Scientist: The target is an XRE family transcriptional regulator from Pseudomonadota: MSLTAGQVRAARALLDWSQQKLSEESGVSLATIRRIESPRGPDRSTAPNKEAIRRSLENGGVLFLPKDGQGGAGVRLKK

The starting antibody Fv, numbered sequentially along each chain, is: VH: QVQLVQSGAEVKKPGASVKVSCKAFGYTFTSKIIHWVRQAPGQGLEWVGWINPKIDWTNYAQKFQGRVTMTRDTSISTAYMELSRLRSDDTAVYYCARLRAPLIRLDIWGQGTMVTVSS VL: DIQMTQSPSSVSASVGDRVTIACRASESIDDELNWYQQRPGKAPQLLIYAASTLESGVPSRFSGSGSGTDFTLTINSLQPEDFATYYCQQSGAVPFTFGGGTKLEIK

In silico complex, binder last:
């Protein structure tokens, strides 16, 4: 499942997390988070960096939604 | 006073396993990722992996994949690293270190645990 | 993985000398580079992070510079306690890799 810059930004917004908070939770640098959230940033990032970010956001309470026949990639709160 | 205190030196035979502990003092254990780094005698530093003690998430260097397991017990603020199927070239000092963010760095290190693997 | 190359592997110097140590990354890591000091028989200690920021309590004779792929640690006016091994580490991409180390010895 791919991770888009928009999904990361939206997930942070749903959790009311700053980029600094995401860095603290994921162990990925602030600079890398800024790059991943830039246009086409995830395409240029390593899988371990993206997975660390995804897992931290999921632990914070979001669910990532893949692109499917009903809509594009998204994110929602688990509860 | 923030510190990481590791378990004592170990001597093991090839094929055995070792489990090193790292107890945190002076900060909220679950708020910071713990890295494990080793150093063979006379050699440089080699990253083994990390554990996020808040969640069940680990990341291991590929070299150790399948032989290393990192766990933690949050009730006693302790991280563990277990290395199985030991070989003589696993002889090293094993360090735990605390990660700081958002400017990523390892700011506090344990004193190290010497693991000697010999026949 | 991002490879970190340190040079020199060792250097001999006298108390009071100025020493520079180089670290090169195999790809750009912006300013995401740390320096550690390891005295014989001791754990590494953080000296510098984000290429140029001194950790609290580190003497001002230590300085770091560089960005992108080329980085330098400088020690002005060496003191007896500075004879140690120095490691760089990139913190931009998992796995976070170390340089091979530079051993600073008394002349």
């Amino acid at each position: 499942m791919s991770l888009t810059a928009g999904q990361v930004r939206a997930a942070r917004a749903l959790l009311d997390w700053s980029q600094q908070k995401l860095s603290e939770e994921s162990g990925v640098s602030l600079a890398t988070i800024r790059r991943i959230e830039s246009p086409r940033g995830p395409d240029r990032s390593t899988a371990p960096n993206k997975e660390a970010i995804r897992r931290s956001l999921e632990n914070g309470g979001v669910l990532f939604l893949p692109k499917d026949g009903q809509g594009g990639a998204g994110v929602r709160l688990k509860k | 006073q923030v510190q990481l205190v590791q378990s004592g030196a170990e001597v093991k035979k090839p094929g055995a396993s070792v489990k090193v502990s790292c107890k945190a003092f002076g900060y909220t254990f679950t708020s910071k990722i713990i890295h494990w780094v080793r150093q063979a005698p006379g050699q440089g530093l080699e990253w083994v992996g990390w554990i996020n003690p808040k969640i069940d998430w680990t990341n291991y260097a590929q070299k150790f994949q399948g032989r290393v397991t990192m766990t933690r017990d949050t009730s006693i603020s302790t991280a563990y690293m277990e290395l199985s199927r030991l070989r003589s070239d696993d002889t090293a000092v094993y360090y735990c270190a605390r990660l700081r963010a958002p400017l990523i760095r390892l700011d506090i290190w344990g004193q190290g645990t010497m693991v000697t693997v010999s026949s | 993985d991002i490879q970190m190359t340190q040079s020199p592997s060792s250097v001999s110097a006298s108390v009071g000398d100025r020493v520079t140590i180089a670290c090169r990354a195999s790809e750009s890591i912006d300013d995401e580079l740390n320096w550690y000091q390891q005295r014989p028989g001791k754990a590494p200690q953080l000296l510098i992070y984000a290429a140029s920021t001194l950790e609290s309590g580190v003497p001002s004779r230590f300085s770091g510079s560089g960005s992108g792929t080329d980085f330098t640690l400088t020690i002005n006016s060496l003191q007896p306690e500075d004879f140690a091994t120095y490691y760089c580490q990139q913190s931009g991409a998992v796995p976070f890799t170390f340089g091979g180390g530079t051993k600073l010895e008394i002349k």

Colleague: Every structure and binding effect we discuss is computed, not measured.

Scientist: Will VH Ile33Lys let the binder engage the target more strongly?

Colleague: No, far less strongly, by prediction. In CDR-H1, Ile33 grazes target Glu25, Ser26 and Gly27. The mutant has no reliable modelled pose, perhaps because a long, charged side chain is hard to accommodate there, even near a glutamate. The starting design remains the current lead.

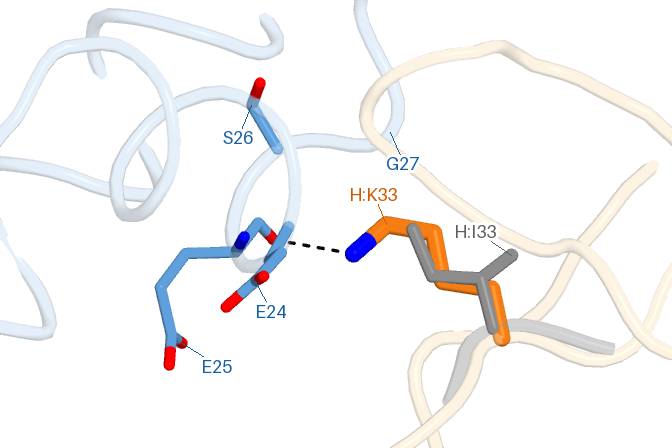
VH Ile33Lys, with the old side chain in gray, the new one in orange, and target Glu24, Glu25, Ser26 and Gly27 in blue. In every panel, a dashed line is a polar contact in that particular model; a bond that most other predictions lack is treated as absent in the text.

Scientist: What's VH Trp57Tyr + VH Ala101Leu likely to do to binding?

Colleague: Likely diminish it greatly, so neither is kept. Trp57 in CDR-H2 rests against target Glu51 and Arg55, and Ala101 in CDR-H3 against target Glu24. The mutant cannot be placed with confidence. Leucine may crowd a space suited to alanine, but this pair doesn't separate the two effects.

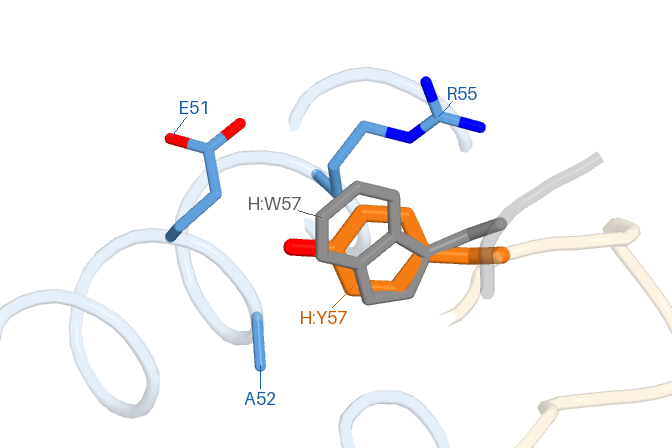
VH Trp57Tyr beside target Glu51, Ala52 and Arg55.

Scientist: What's your verdict on VH Leu99Tyr: a help, a hindrance, or neither?

Colleague: A large predicted hindrance. Leu99 in CDR-H3 just reaches target Gly27, and with tyrosine no dependable complex emerges. The rigid aromatic ring may be too bulky beside that target loop.

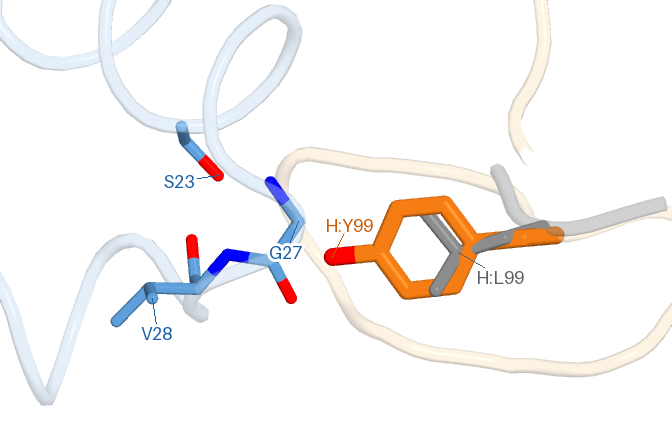
VH Leu99Tyr with target Ser23, Gly27 and Val28.

Scientist: Will VL Glu32Asp make the binder hold the target more strongly?

Colleague: Yes, more strongly, the prediction says. Glu32 in CDR-L1 hydrogen-bonds to target Ser29, lies against Ala31 and forms a salt bridge with Arg35. Aspartate keeps only the Ser29 bond, but VL Asp30 now meets target Ala31, and the VH Pro102 backbone bonds to target Ser23. The shorter side chain may let neighbouring loops settle closer. This mutant becomes the current lead.

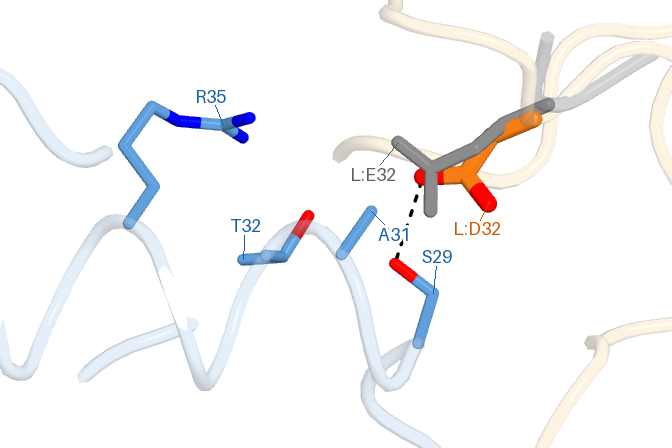
VL Glu32Asp with target Ser29, Ala31, Thr32 and Arg35.

Scientist: What's VH Pro102Asn likely to do?

Colleague: It's predicted to diminish binding sharply. Pro102 in CDR-H3 nestles against target Gln20 and Leu30, while its backbone hydrogen-bonds to Ser23 and to the Leu30 backbone. Asparagine leaves the pose uncertain. Proline's ring probably supplies both a nonpolar surface and the rigidity that aligns those bonds.

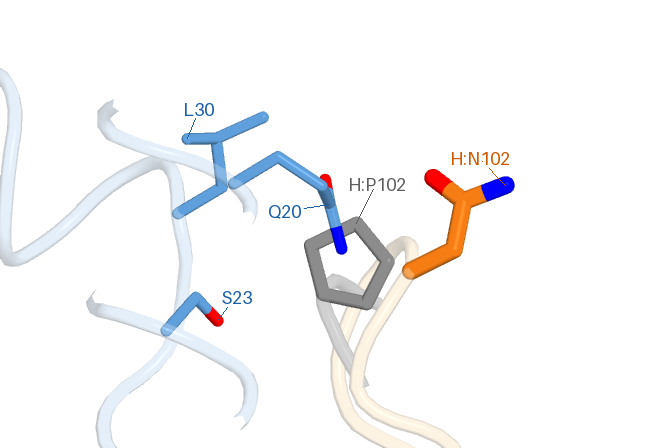
VH Pro102Asn near target Gln20, Ser23 and Leu30.

Scientist: Is VH Lys54Leu a help, a hindrance, or neither?

Colleague: A hindrance, as modelled. Lys54 in CDR-H2 forms a salt bridge with target Glu25, which uncharged leucine only brushes. VH Trp50 gains contact with target Ser26, but VH Pro102 loses its bond to target Ser23. Losing the charge pair is the likeliest cost, and lysine stays.

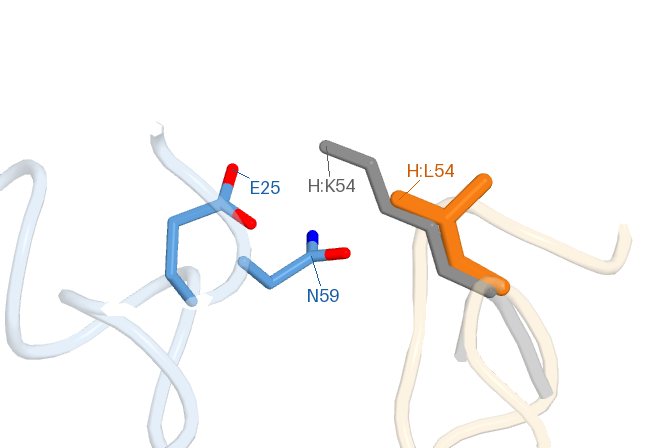
VH Lys54Leu with target Glu25 and Asn59.

Scientist: Will VH Leu99Gln let the binder engage more strongly?

Colleague: No, far less strongly, according to the prediction. In the current lead, Leu99 sits against target Gly27, whereas glutamine yields no trustworthy pose. The two are similar in size, which suggests that nonpolar character matters here.

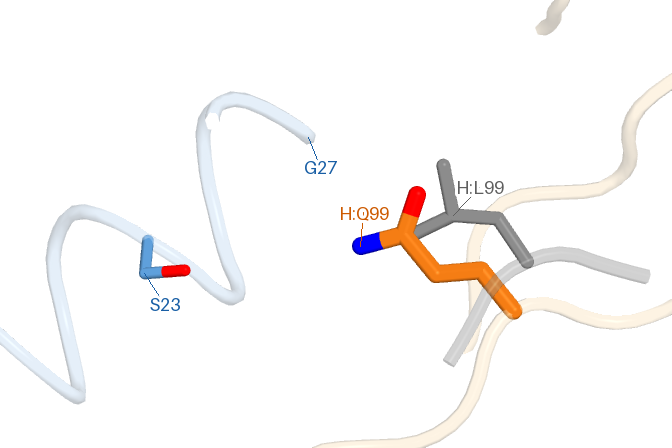
VH Leu99Gln beside target Ser23 and Gly27.

Scientist: What's VL Ala93Glu likely to do to binding?

Colleague: It's expected to enhance it. Ala93 in CDR-L3 scarcely reaches target Thr46 and Asn49. Glutamate hydrogen-bonds to both and forms a salt bridge with target Arg35, so its length and charge seem to suit this polar patch. VH Ile55 also gains contact with target Arg55, although the VL Val94 backbone loses its bond to target Asn49. The substitution joins VL Glu32Asp in the current lead.

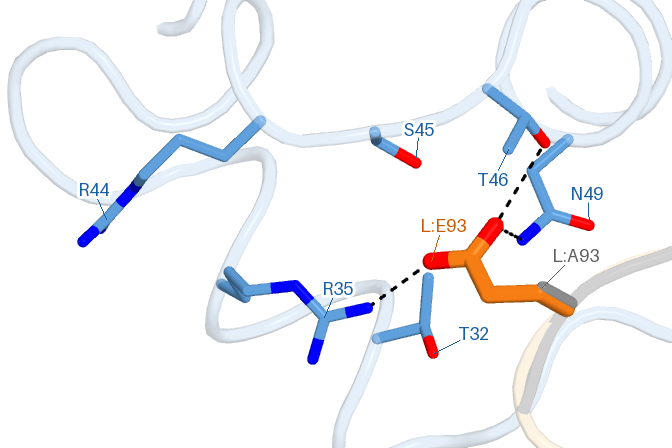
VL Ala93Glu among target residues including Arg35, Thr46 and Asn49.

Scientist: Could you give me your verdict on VL Asp32His?

Colleague: A major predicted hindrance. Asp32 hydrogen-bonds to target Ser29, and the histidine mutant has no convincing placement. Both acidic residues make that bond, so a bulkier, mostly neutral ring may be a poor match in shape, charge or both.

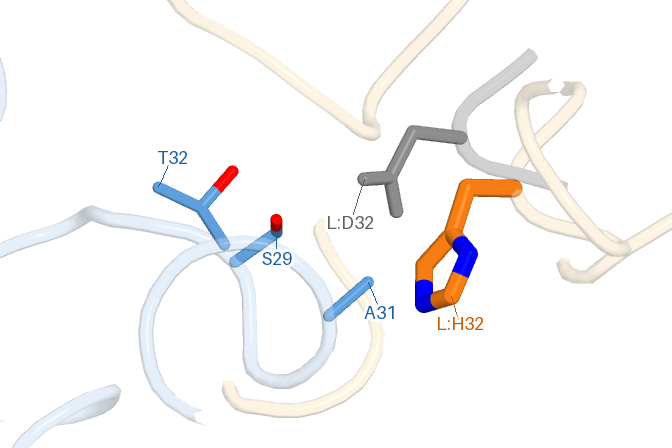
VL Asp32His with target Ser29, Ala31 and Thr32.

Scientist: Will VH Pro102Ser + VL Asp30Ser let the binder engage more strongly?

Colleague: No, much less strongly, as computed. VH Ser102 keeps the backbone bond to target Leu30 but loses proline's packing against Gln20 and Leu30. In CDR-L1, VL Ser30 gives up aspartate's salt bridge with target Arg35 and most of its contact with Ala31. Either loss could matter, and the blame can't be divided.

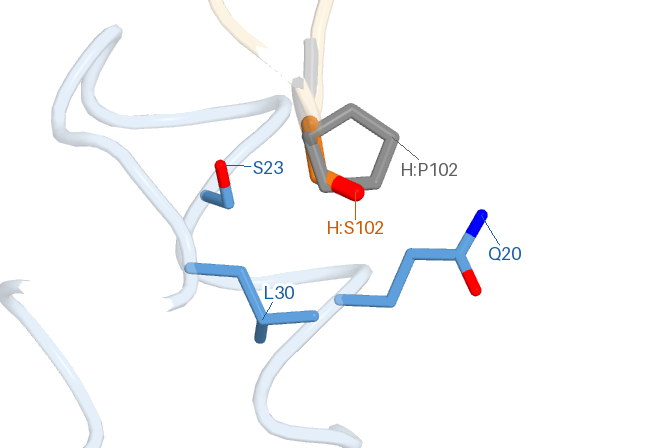
VH Pro102Ser near target Gln20, Ser23 and Leu30.

Scientist: What's VH Trp57Ala likely to do to binding?

Colleague: Likely nothing much, by prediction. Tryptophan covers target Glu51, Ala52 and Arg55, while alanine only skims Arg55. Packing also lapses between VH Leu99 and target Gly27, and between VH Pro102 and target Leu30. The contacts don't explain why this costs so little. The current lead is unchanged.

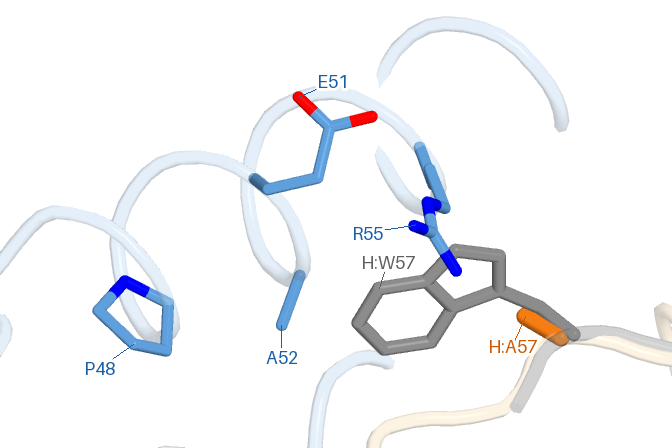
VH Trp57Ala with target Pro48, Glu51, Ala52 and Arg55.

Scientist: And VH Trp57Ala + VL Pro95Ser: a help, a hindrance, or neither?

Colleague: A predicted help. VH Ala57 again gives up tryptophan's packing. In CDR-L3, Pro95 has no persistent target contact, while serine lightly touches target Pro48. Next door, VL Val94 gains contact with target Val28 and recovers its backbone bond to Asn49. Against that, VL Glu93 loses its links to target Arg35 and Asn49, and VH Leu99 its packing against target Gly27.

Since VH Trp57Ala alone is about neutral, the gain points to VL Pro95Ser, at least in this pairing. Removing proline may let the loop adjust. Both substitutions enter the current lead.

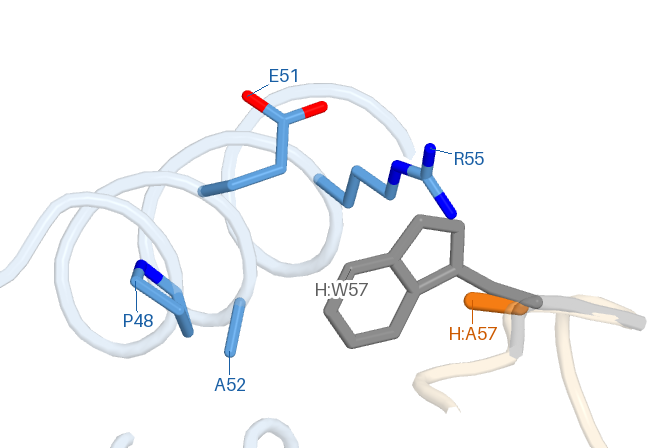
VH Trp57Ala in the paired mutant, with target Pro48, Glu51, Ala52 and Arg55.

Scientist: Will VH Trp50Met let the binder engage more strongly?

Colleague: No, about as strongly, in the prediction. Trp50 in CDR-H2 leans on target Ala52, while methionine makes no lasting contact. VH Leu99 regains target Gly27, and VL Val94 loses target Val28. These shifts may balance, or the ring may contribute little. The current lead keeps tryptophan.

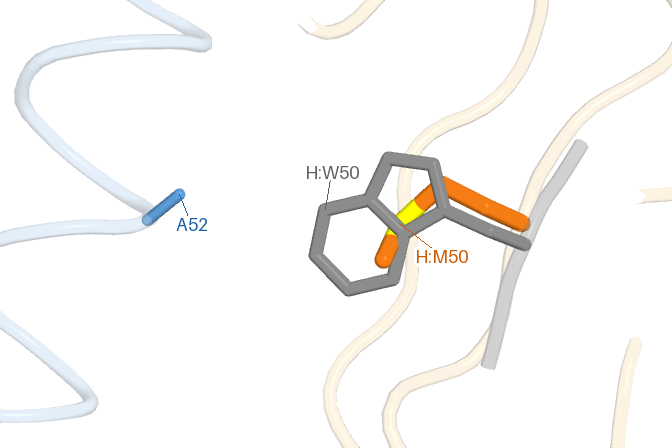
VH Trp50Met beside target Ala52.

Scientist: What's VH Ala101His likely to do?

Colleague: It's expected to diminish binding severely. Alanine's methyl group fits against Ser23 and Glu24 on a target helix, and histidine gives no reliable pose. Space is probably tight, which would also fit the earlier pair containing VH Ala101Leu.

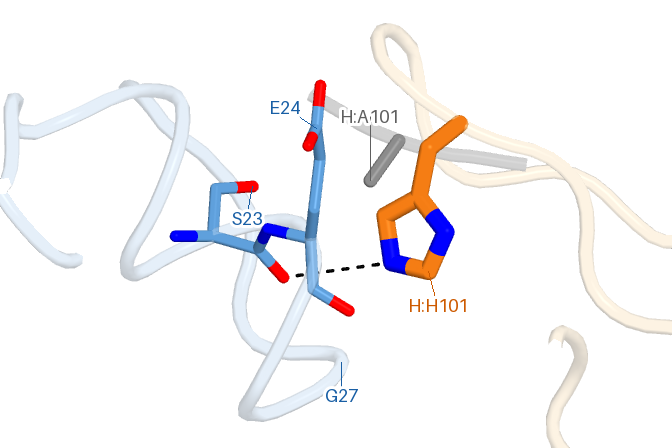
VH Ala101His with target Ser23, Glu24 and Gly27.

Scientist: Your verdict on VH Leu99Asp: help, hindrance, or neither?

Colleague: A large hindrance, as computed. Leu99 only grazes target Gly27 in the current lead, yet the aspartate mutant cannot be confidently positioned. So light a contact doesn't explain why tyrosine, glutamine and aspartate all fare badly. Leucine's nonpolar shape may support CDR-H3 itself.

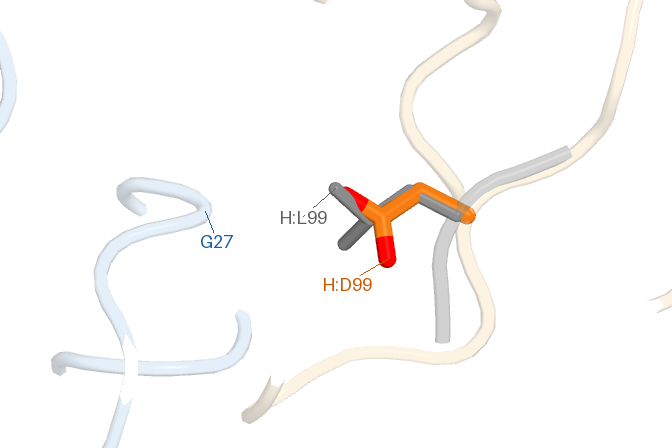
VH Leu99Asp laid onto the earlier design's pose, beside target Gly27.

Scientist: Which design ranks best overall?

Colleague: The one carrying VH Trp57Ala + VL Glu32Asp + VL Ala93Glu + VL Pro95Ser. It's predicted to bind far better than the start, with a confidently modelled interface. Its sequence is: VH: QVQLVQSGAEVKKPGASVKVSCKAFGYTFTSKIIHWVRQAPGQGLEWVGWINPKIDATNYAQKFQGRVTMTRDTSISTAYMELSRLRSDDTAVYYCARLRAPLIRLDIWGQGTMVTVSS VL: DIQMTQSPSSVSASVGDRVTIACRASESIDDDLNWYQQRPGKAPQLLIYAASTLESGVPSRFSGSGSGTDFTLTINSLQPEDFATYYCQQSGEVSFTFGGGTKLEIK

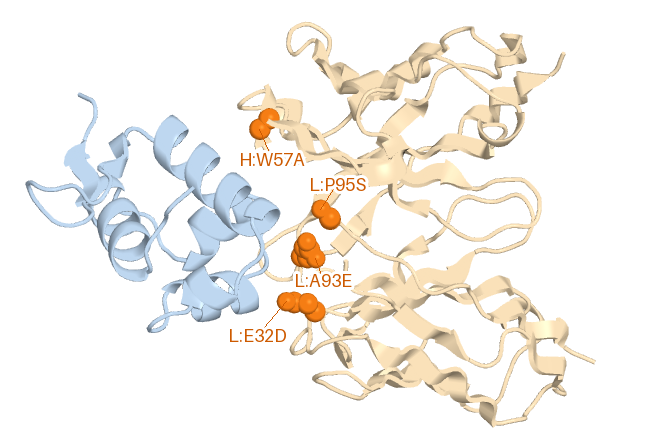
The whole final complex, with the target pale blue, the binder pale orange, and side chains that differ from the start as orange spheres.

Scientist: So what does this target want from a binder?

Colleague: The predictions favor a compact, nonpolar CDR-H3 against the target stretch from Gln20 to Leu30. That means small Ala101, rigid Pro102 with its backbone bond to target Leu30, and Ile104 lying along target Gly27, Val28 and Ser29. Nearby, they favor aliphatic VH Ile33 and VH Leu99, despite their sparse contacts. Target Glu25 takes a salt bridge from VH Lys54 and a hydrogen bond to its backbone from VH Asn52.

On VL, they favor acidic side chains: Asp30 facing target Arg35, short Asp32 at target Ser29, and Glu93 by target Thr46, though Glu93's salt bridge doesn't persist in the final design. The backbones of VL Gly92 and Val94 bond to target Asn49, and serine is preferred to proline at VL 95, at least alongside VH Ala57.

The tryptophans at VH 50 and 57 each appear replaceable. What the predictions disfavor is bulk at VH 101, lysine at VH 33, polar or aromatic replacements at VH 99, histidine at VL 32, and giving up either VH Pro102 or the positive charge at VH 54.